The target is RlpA, a probable endolytic peptidoglycan transglycosylase from the Bacteroidota/Chlorobiota group. Its site consists mostly of strands and loops, with hydrophobic side chains beside basic ones.

The target sequence, possibly a single domain: MESYSYFPKSFTGKASYYGDQFESRRTANGEIFQQRKLTAAHRDLPFGTMLKVRNLKNQKEVIVRVNDRGPFVAGRVLDLSRSAAEQIGMLRDGVADVEIEILGQE

The starting design, a 79-residue minibinder: QNLSNEEIKKMYEILEKYYKKYLKEKLAESEGGKYSEEIKNIIRSFIVLLEDFKEESDDEEFDDKIQDLITELQELLSQ

All structures and outcomes here come from computation, and no affinity is measured. Initially, binder helix 1 lies against the target's Met50, Ile63 and Leu103, while helix 2 covers target Leu38 and pairs acidic side chains with target Arg36, Lys37 and Arg65. Each trial makes substitutions in the running best binder, beginning with this design.

What happens with aspartate in place of Glu38, valine in place of Leu49 and glutamate in place of Asp52, all in helix 2?

Predicted affinity is about the same, and the starting design stays. Val49 loses target Ile63, and Asp38 remains peripheral. Glu52 gives up the salt bridge to target Lys37 but keeps that to Arg65 and hydrogen-bonds to the Leu38 backbone, so gains may offset losses.

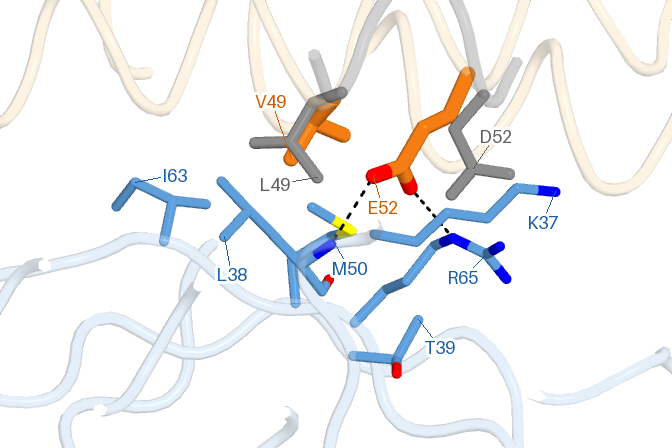
Glutamate in place of Asp52 and valine in place of Leu49 near target Lys37, Leu38 and Arg65, with old side chains gray, new ones orange and target residues blue. Only one of the repeated predictions is pictured each time, with dashes for its possible hydrogen bonds; the text goes by what most predictions agree on, which may be fewer bonds.

How does the binder fare with methionine in place of Ile14, phenylalanine in place of Tyr18 and aspartate in place of Val48?

Predicted affinity falls. In helix 1, Met14 loses the target's Met50, Leu103 and Gly104, and Phe18 loses target Ile63. In helix 2, Asp48 sets a charge against the target's nonpolar Leu38, a plausible cost that this trial cannot isolate.

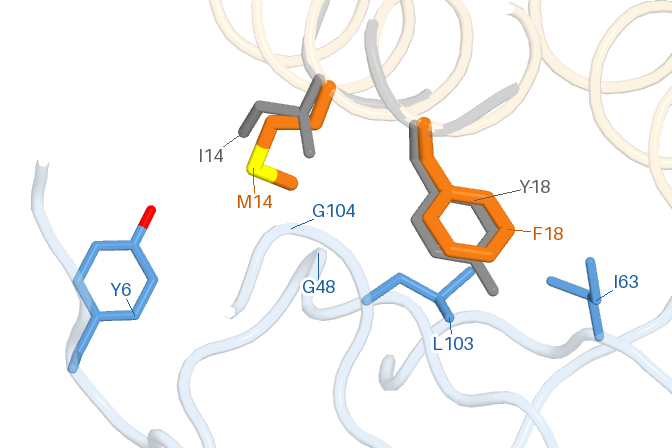
Phenylalanine in place of Tyr18 and methionine in place of Ile14 near target Gly48 and Leu103, with the old binder laid onto the new pose.

What about aspartate in place of Asn2, leucine in place of Ile14 and leucine in place of Val48?

The calculation shows no real preference, so none is kept. Asp2, in the opening loop, has no lasting contact, and Leu48 still meets target Leu38. Leu14 only grazes target Gly104, suggesting that Ile14's packing is dispensable.

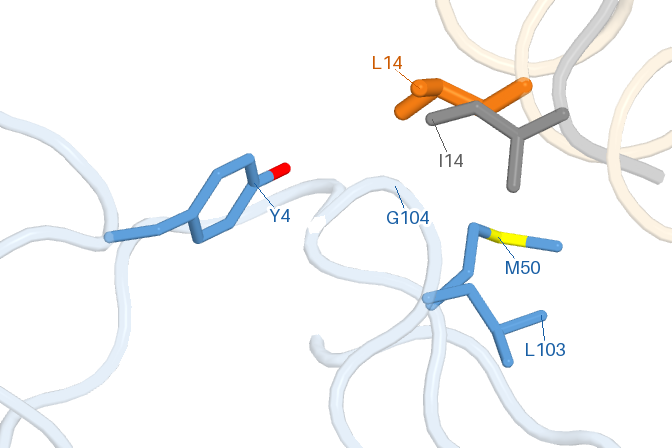
Leucine in place of Ile14 near target Met50, Leu103 and Gly104.

What follows from tyrosine in place of Gln1, aspartate in place of Met11 and tyrosine in place of Ile14?

Predicted affinity is far lower. Tyr1 gains packing against target Arg26, but Tyr14 hardly reaches the surface, and Asp11 in helix 1 loses target Met50 and Arg65. A short carboxylate probably replaces methionine's long nonpolar chain poorly.

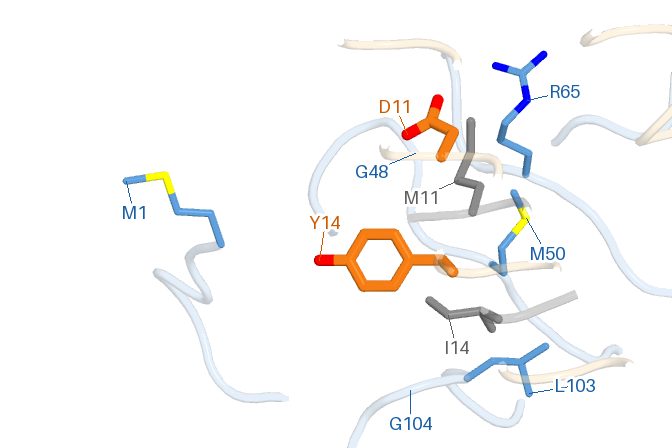
Aspartate in place of Met11 and tyrosine in place of Ile14 near target Gly48, Met50 and Arg65.

What is the effect of valine in place of both Leu15 and Tyr18, with threonine in place of Asn41?

Predicted affinity barely moves, and the starting design remains. Both helix 1 valines meet target Met50 and leave Ile63, while Thr41 in helix 2 stays marginal. Binder Ile14 finds new partners, suggesting that helix 1 can resettle around smaller hydrophobic residues.

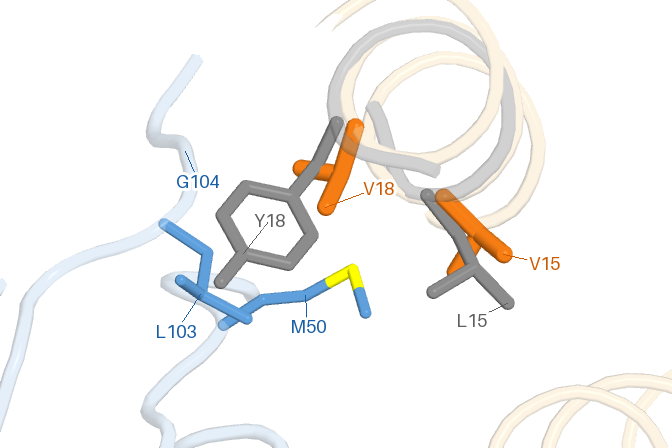
Valine in place of Tyr18 and Leu15 near target Met50 and Leu103, with the old binder laid onto the new pose.

How does the calculation treat glutamate in place of both Ile14 and Ser45, with lysine in place of Glu55?

It strongly disfavors them and cannot place the binder reliably. In the running best, helix 2 uses Ser45 to hydrogen-bond with target Gln87, and Glu55 to pair with target Arg36 and Lys37. Lysine may repel that basic pair, and glutamate may crowd serine's space.

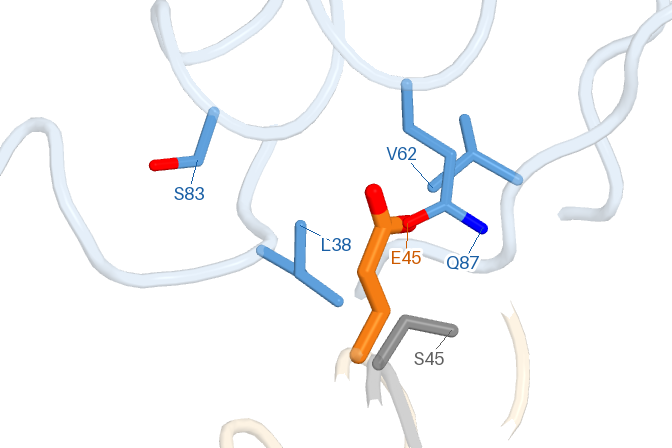
Glutamate in place of Ser45, laid onto the earlier pose near target Leu38, Val62 and Gln87.

What comes of isoleucine in place of Val48, asparagine in place of Leu49 and asparagine in place of Asp63?

Predicted affinity holds roughly level, and nothing carries forward. Ile48 keeps target Leu38, while Asn49 trades packing on target Ile63 for a hydrogen bond to its backbone, apparently a fair exchange. Binder Asn63, in helix 3, makes no steady contact.

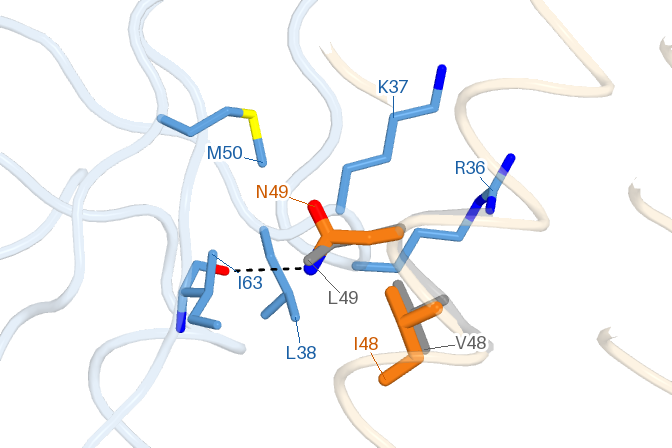
Asparagine in place of Leu49 and isoleucine in place of Val48 near target Leu38 and Ile63.

What about phenylalanine in place of Tyr18, methionine in place of Leu49 and valine in place of Phe53?

Predicted affinity falls sharply, and the binding geometry is uncertain. Phe53, in helix 2, normally rests on target Met50, which valine may be too short to reach, though the other substitutions could share the blame.

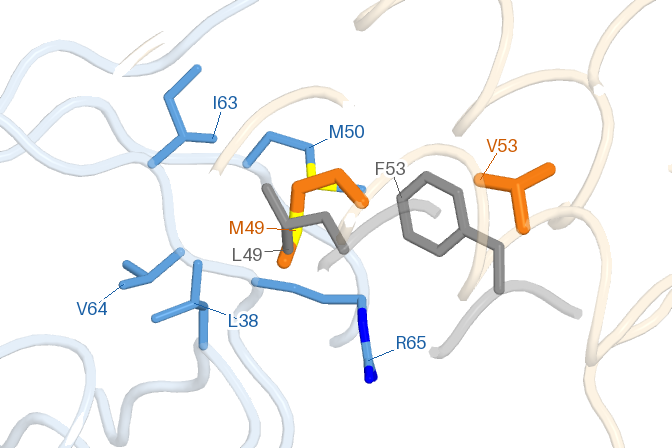
Methionine in place of Leu49 and valine in place of Phe53 near target Leu38, Met50 and Ile63.

What happens with tyrosine in place of Leu3, phenylalanine in place of Leu49 and glutamate in place of Phe53?

This set is heavily disfavored by the calculation, with no dependable pose. The original Leu3, in the loop, only brushes the target. Likelier causes are a bulky ring beside target Leu38 and Ile63, or a charge beside target Met50.

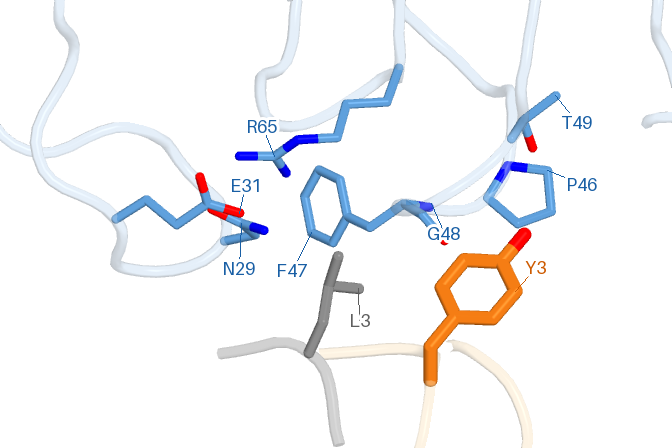
Tyrosine in place of Leu3, laid onto the earlier pose near target Asn29, Glu31 and Arg65.

How does helix 2 take methionine in place of Leu49, serine in place of Asp52 and arginine in place of Glu55?

Predicted affinity is much lower. Met49 lies against target Ile63, Val64 and Arg65, but Ser52 and Arg55 disengage. The loss of both positions' salt bridges to the target's basic patch probably outweighs the new packing.

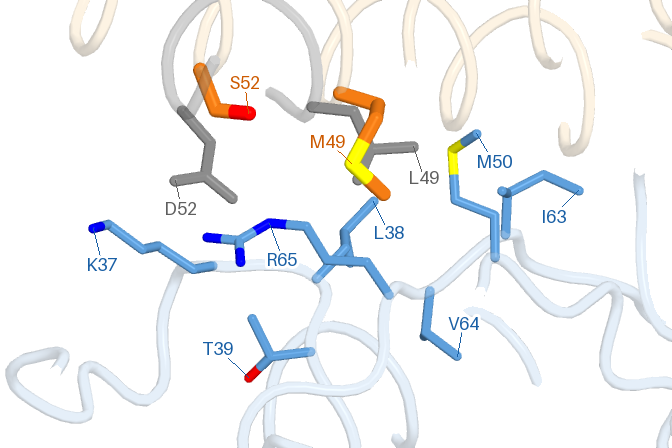
Methionine in place of Leu49 and serine in place of Asp52 near target Lys37, Ile63 and Arg65.

What results from leucine in place of Asn2, arginine in place of Ser45 and tryptophan in place of Asp52?

Predicted affinity falls steeply, and no trustworthy complex emerges. Tryptophan cannot reproduce Asp52's salt bridges to target Lys37 and Arg65, and arginine may be too large where serine meets target Gln87. Asn2 has no stable contact to lose.

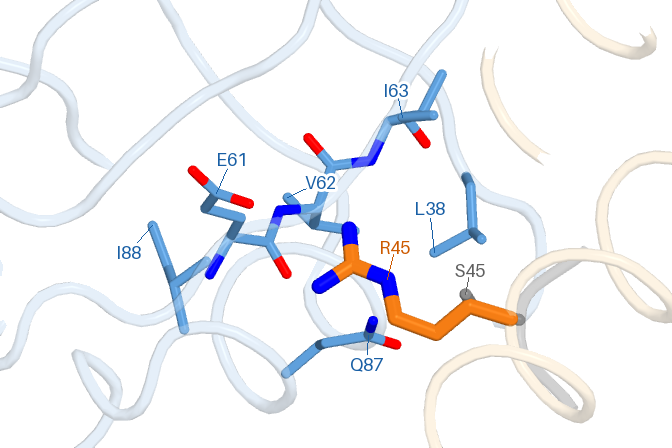
Arginine in place of Ser45, laid onto the earlier pose near target Val62, Ile63 and Gln87.

What about threonine in place of both Asn41 and Ser45, with aspartate in place of Glu56?

Predicted affinity is lower. Thr41 engages target Gln87, and Thr45 adds packing on target Leu38 and Ile63, but the shorter Asp56, further along helix 2, loses the salt bridge to target Lys37. These mixed changes do not clearly explain the decline.

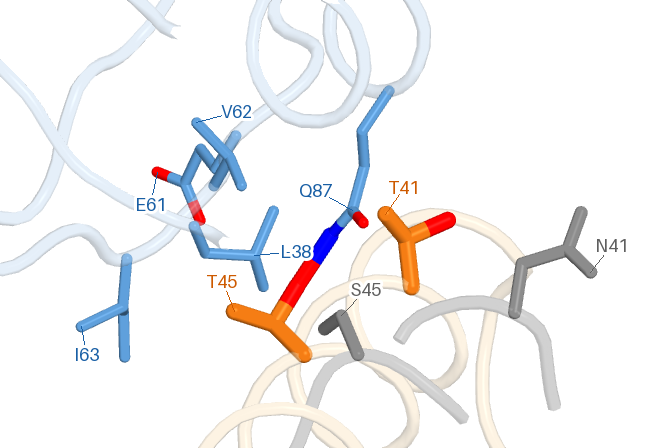
Threonine in place of Ser45 and Asn41 near target Leu38, Ile63 and Gln87.

What follows from leucine in place of Ile42, asparagine in place of Leu49 and histidine in place of Glu56?

Predicted affinity rises, and this becomes the running best. Where Ile42 in helix 2 only skims target Gln87, Leu42 packs against target Ile63, whose backbone hydrogen-bonds with Asn49. Binder Tyr18 exchanges target Ile63 for a hydrogen bond to Lys52. His56 forfeits the salt bridge to target Lys37, which therefore seems dispensable. Since Asn49 also appears in a neutral trial, Leu42 is a plausible but unproven contributor.

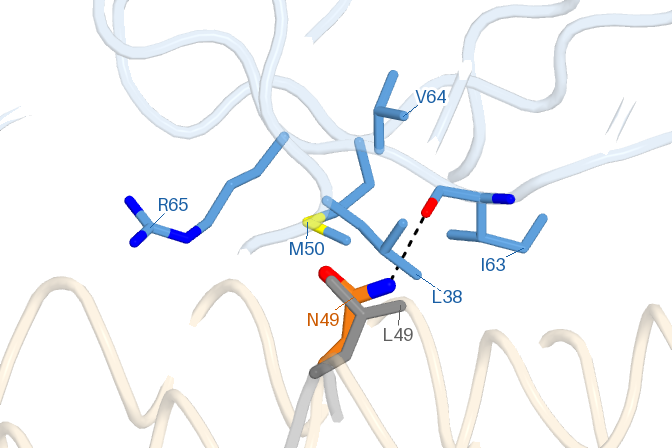
Asparagine in place of Leu49 near target Leu38 and Ile63.

How does this design respond to arginine in place of Leu15, methionine in place of Phe46 and glycine in place of Asp52?

Predicted affinity is far lower, with the pose unresolved. In the running best, Leu15 covers target Met50, and Phe46 in helix 2 covers target Ile63. Arginine brings charge to that nonpolar surface, while glycine removes two salt bridges and may loosen the helix.

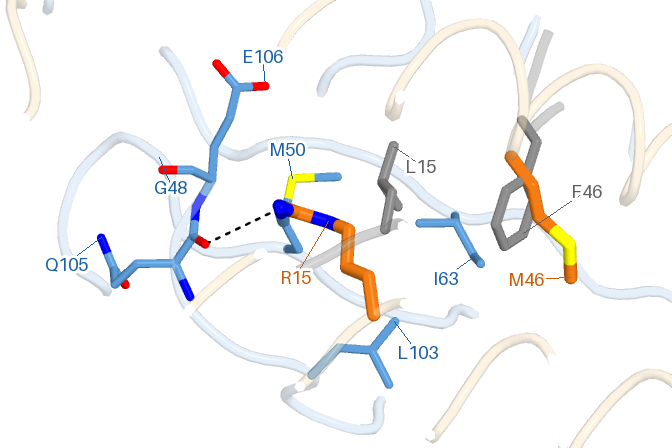
Arginine in place of Leu15 and methionine in place of Phe46 near target Met50 and Ile63.

What is the effect of lysine in place of Glu25, with isoleucine in place of both Asn41 and Val48?

The set is favored by the calculation, and all three join the running best. Ile41 swaps a backbone hydrogen bond to target Gln87 for packing against Lys60 and Gln87, whose methylene groups may suit a nonpolar neighbor. Ile48 keeps target Leu38, and Lys25 in helix 1 has no steady partner. Binder Leu3 and Glu38 also gain packing, on target Arg65 and Lys60 respectively. No single substitution can be credited.

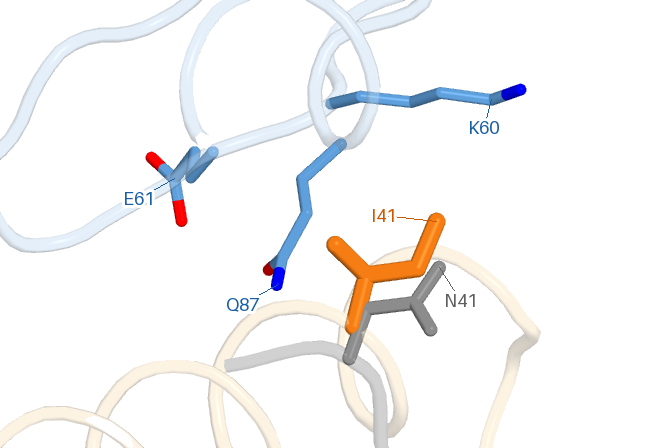
Isoleucine in place of Asn41 near target Lys60, Glu61 and Gln87.

What comes of arginine in place of Lys10, leucine in place of Ile39 and lysine in place of Gln74, one in each helix?

Predicted affinity is essentially unchanged, and the running best stands. Arg10 just grazes target Phe47 and Gly48, and the others stay out of steady contact, which probably explains the indifference.

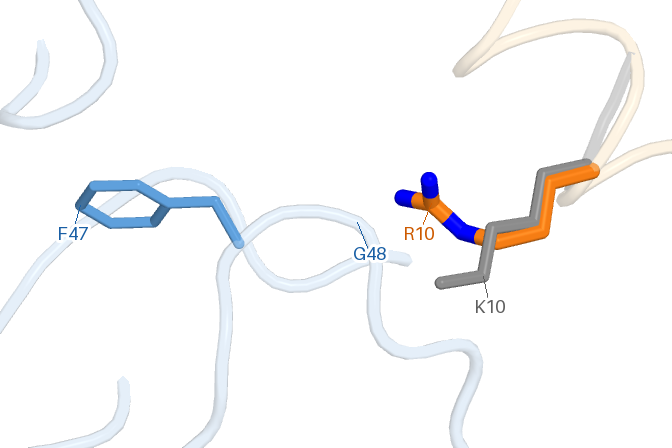
Arginine in place of Lys10 near target Phe47 and Gly48.

The best design overall carries Lys25, Ile41, Leu42, Ile48, Asn49 and His56. Its predicted affinity is far higher than the starting design's, and its interface is modelled with confidence.

Its sequence: QNLSNEEIKKMYEILEKYYKKYLKKKLAESEGGKYSEEIKILIRSFIINLEDFKEHSDDEEFDDKIQDLITELQELLSQ

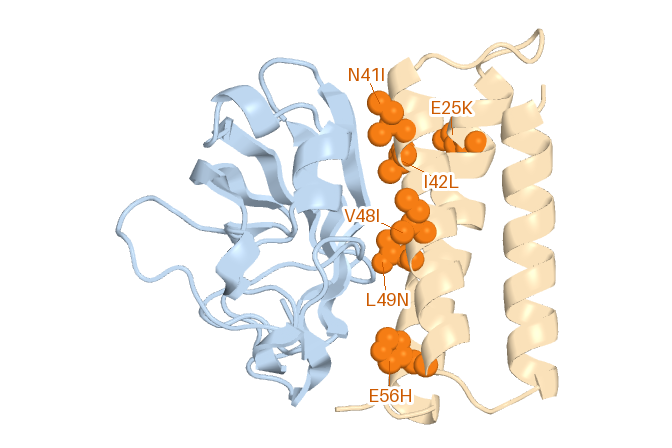
The final complex, with the target pale blue, the binder pale orange and side chains that differ from the start as orange spheres.

The predictions favor a binder that combines nonpolar cover with well-placed acids. Binder Met11, Leu15 and Phe53 cover target Met50, Leu42 and Phe46 cover target Ile63, Ile48 meets target Leu38, and Ile41 lies against target Lys60 and Gln87. The binder's small polar Ser45 and Asn49 hydrogen-bond to the target's Ile63 backbone, while acids at binder positions 52 and 55 pair with target Arg36, Lys37 and Arg65.

Because substitutions always come in groups, the cautions are inferences. The calculation disfavors designs with charge at binder positions 11, 14, 15, 48 or 53, a long charged residue at 45, methionine or phenylalanine at 49, a small residue at 53, or no acid at 52 or 55.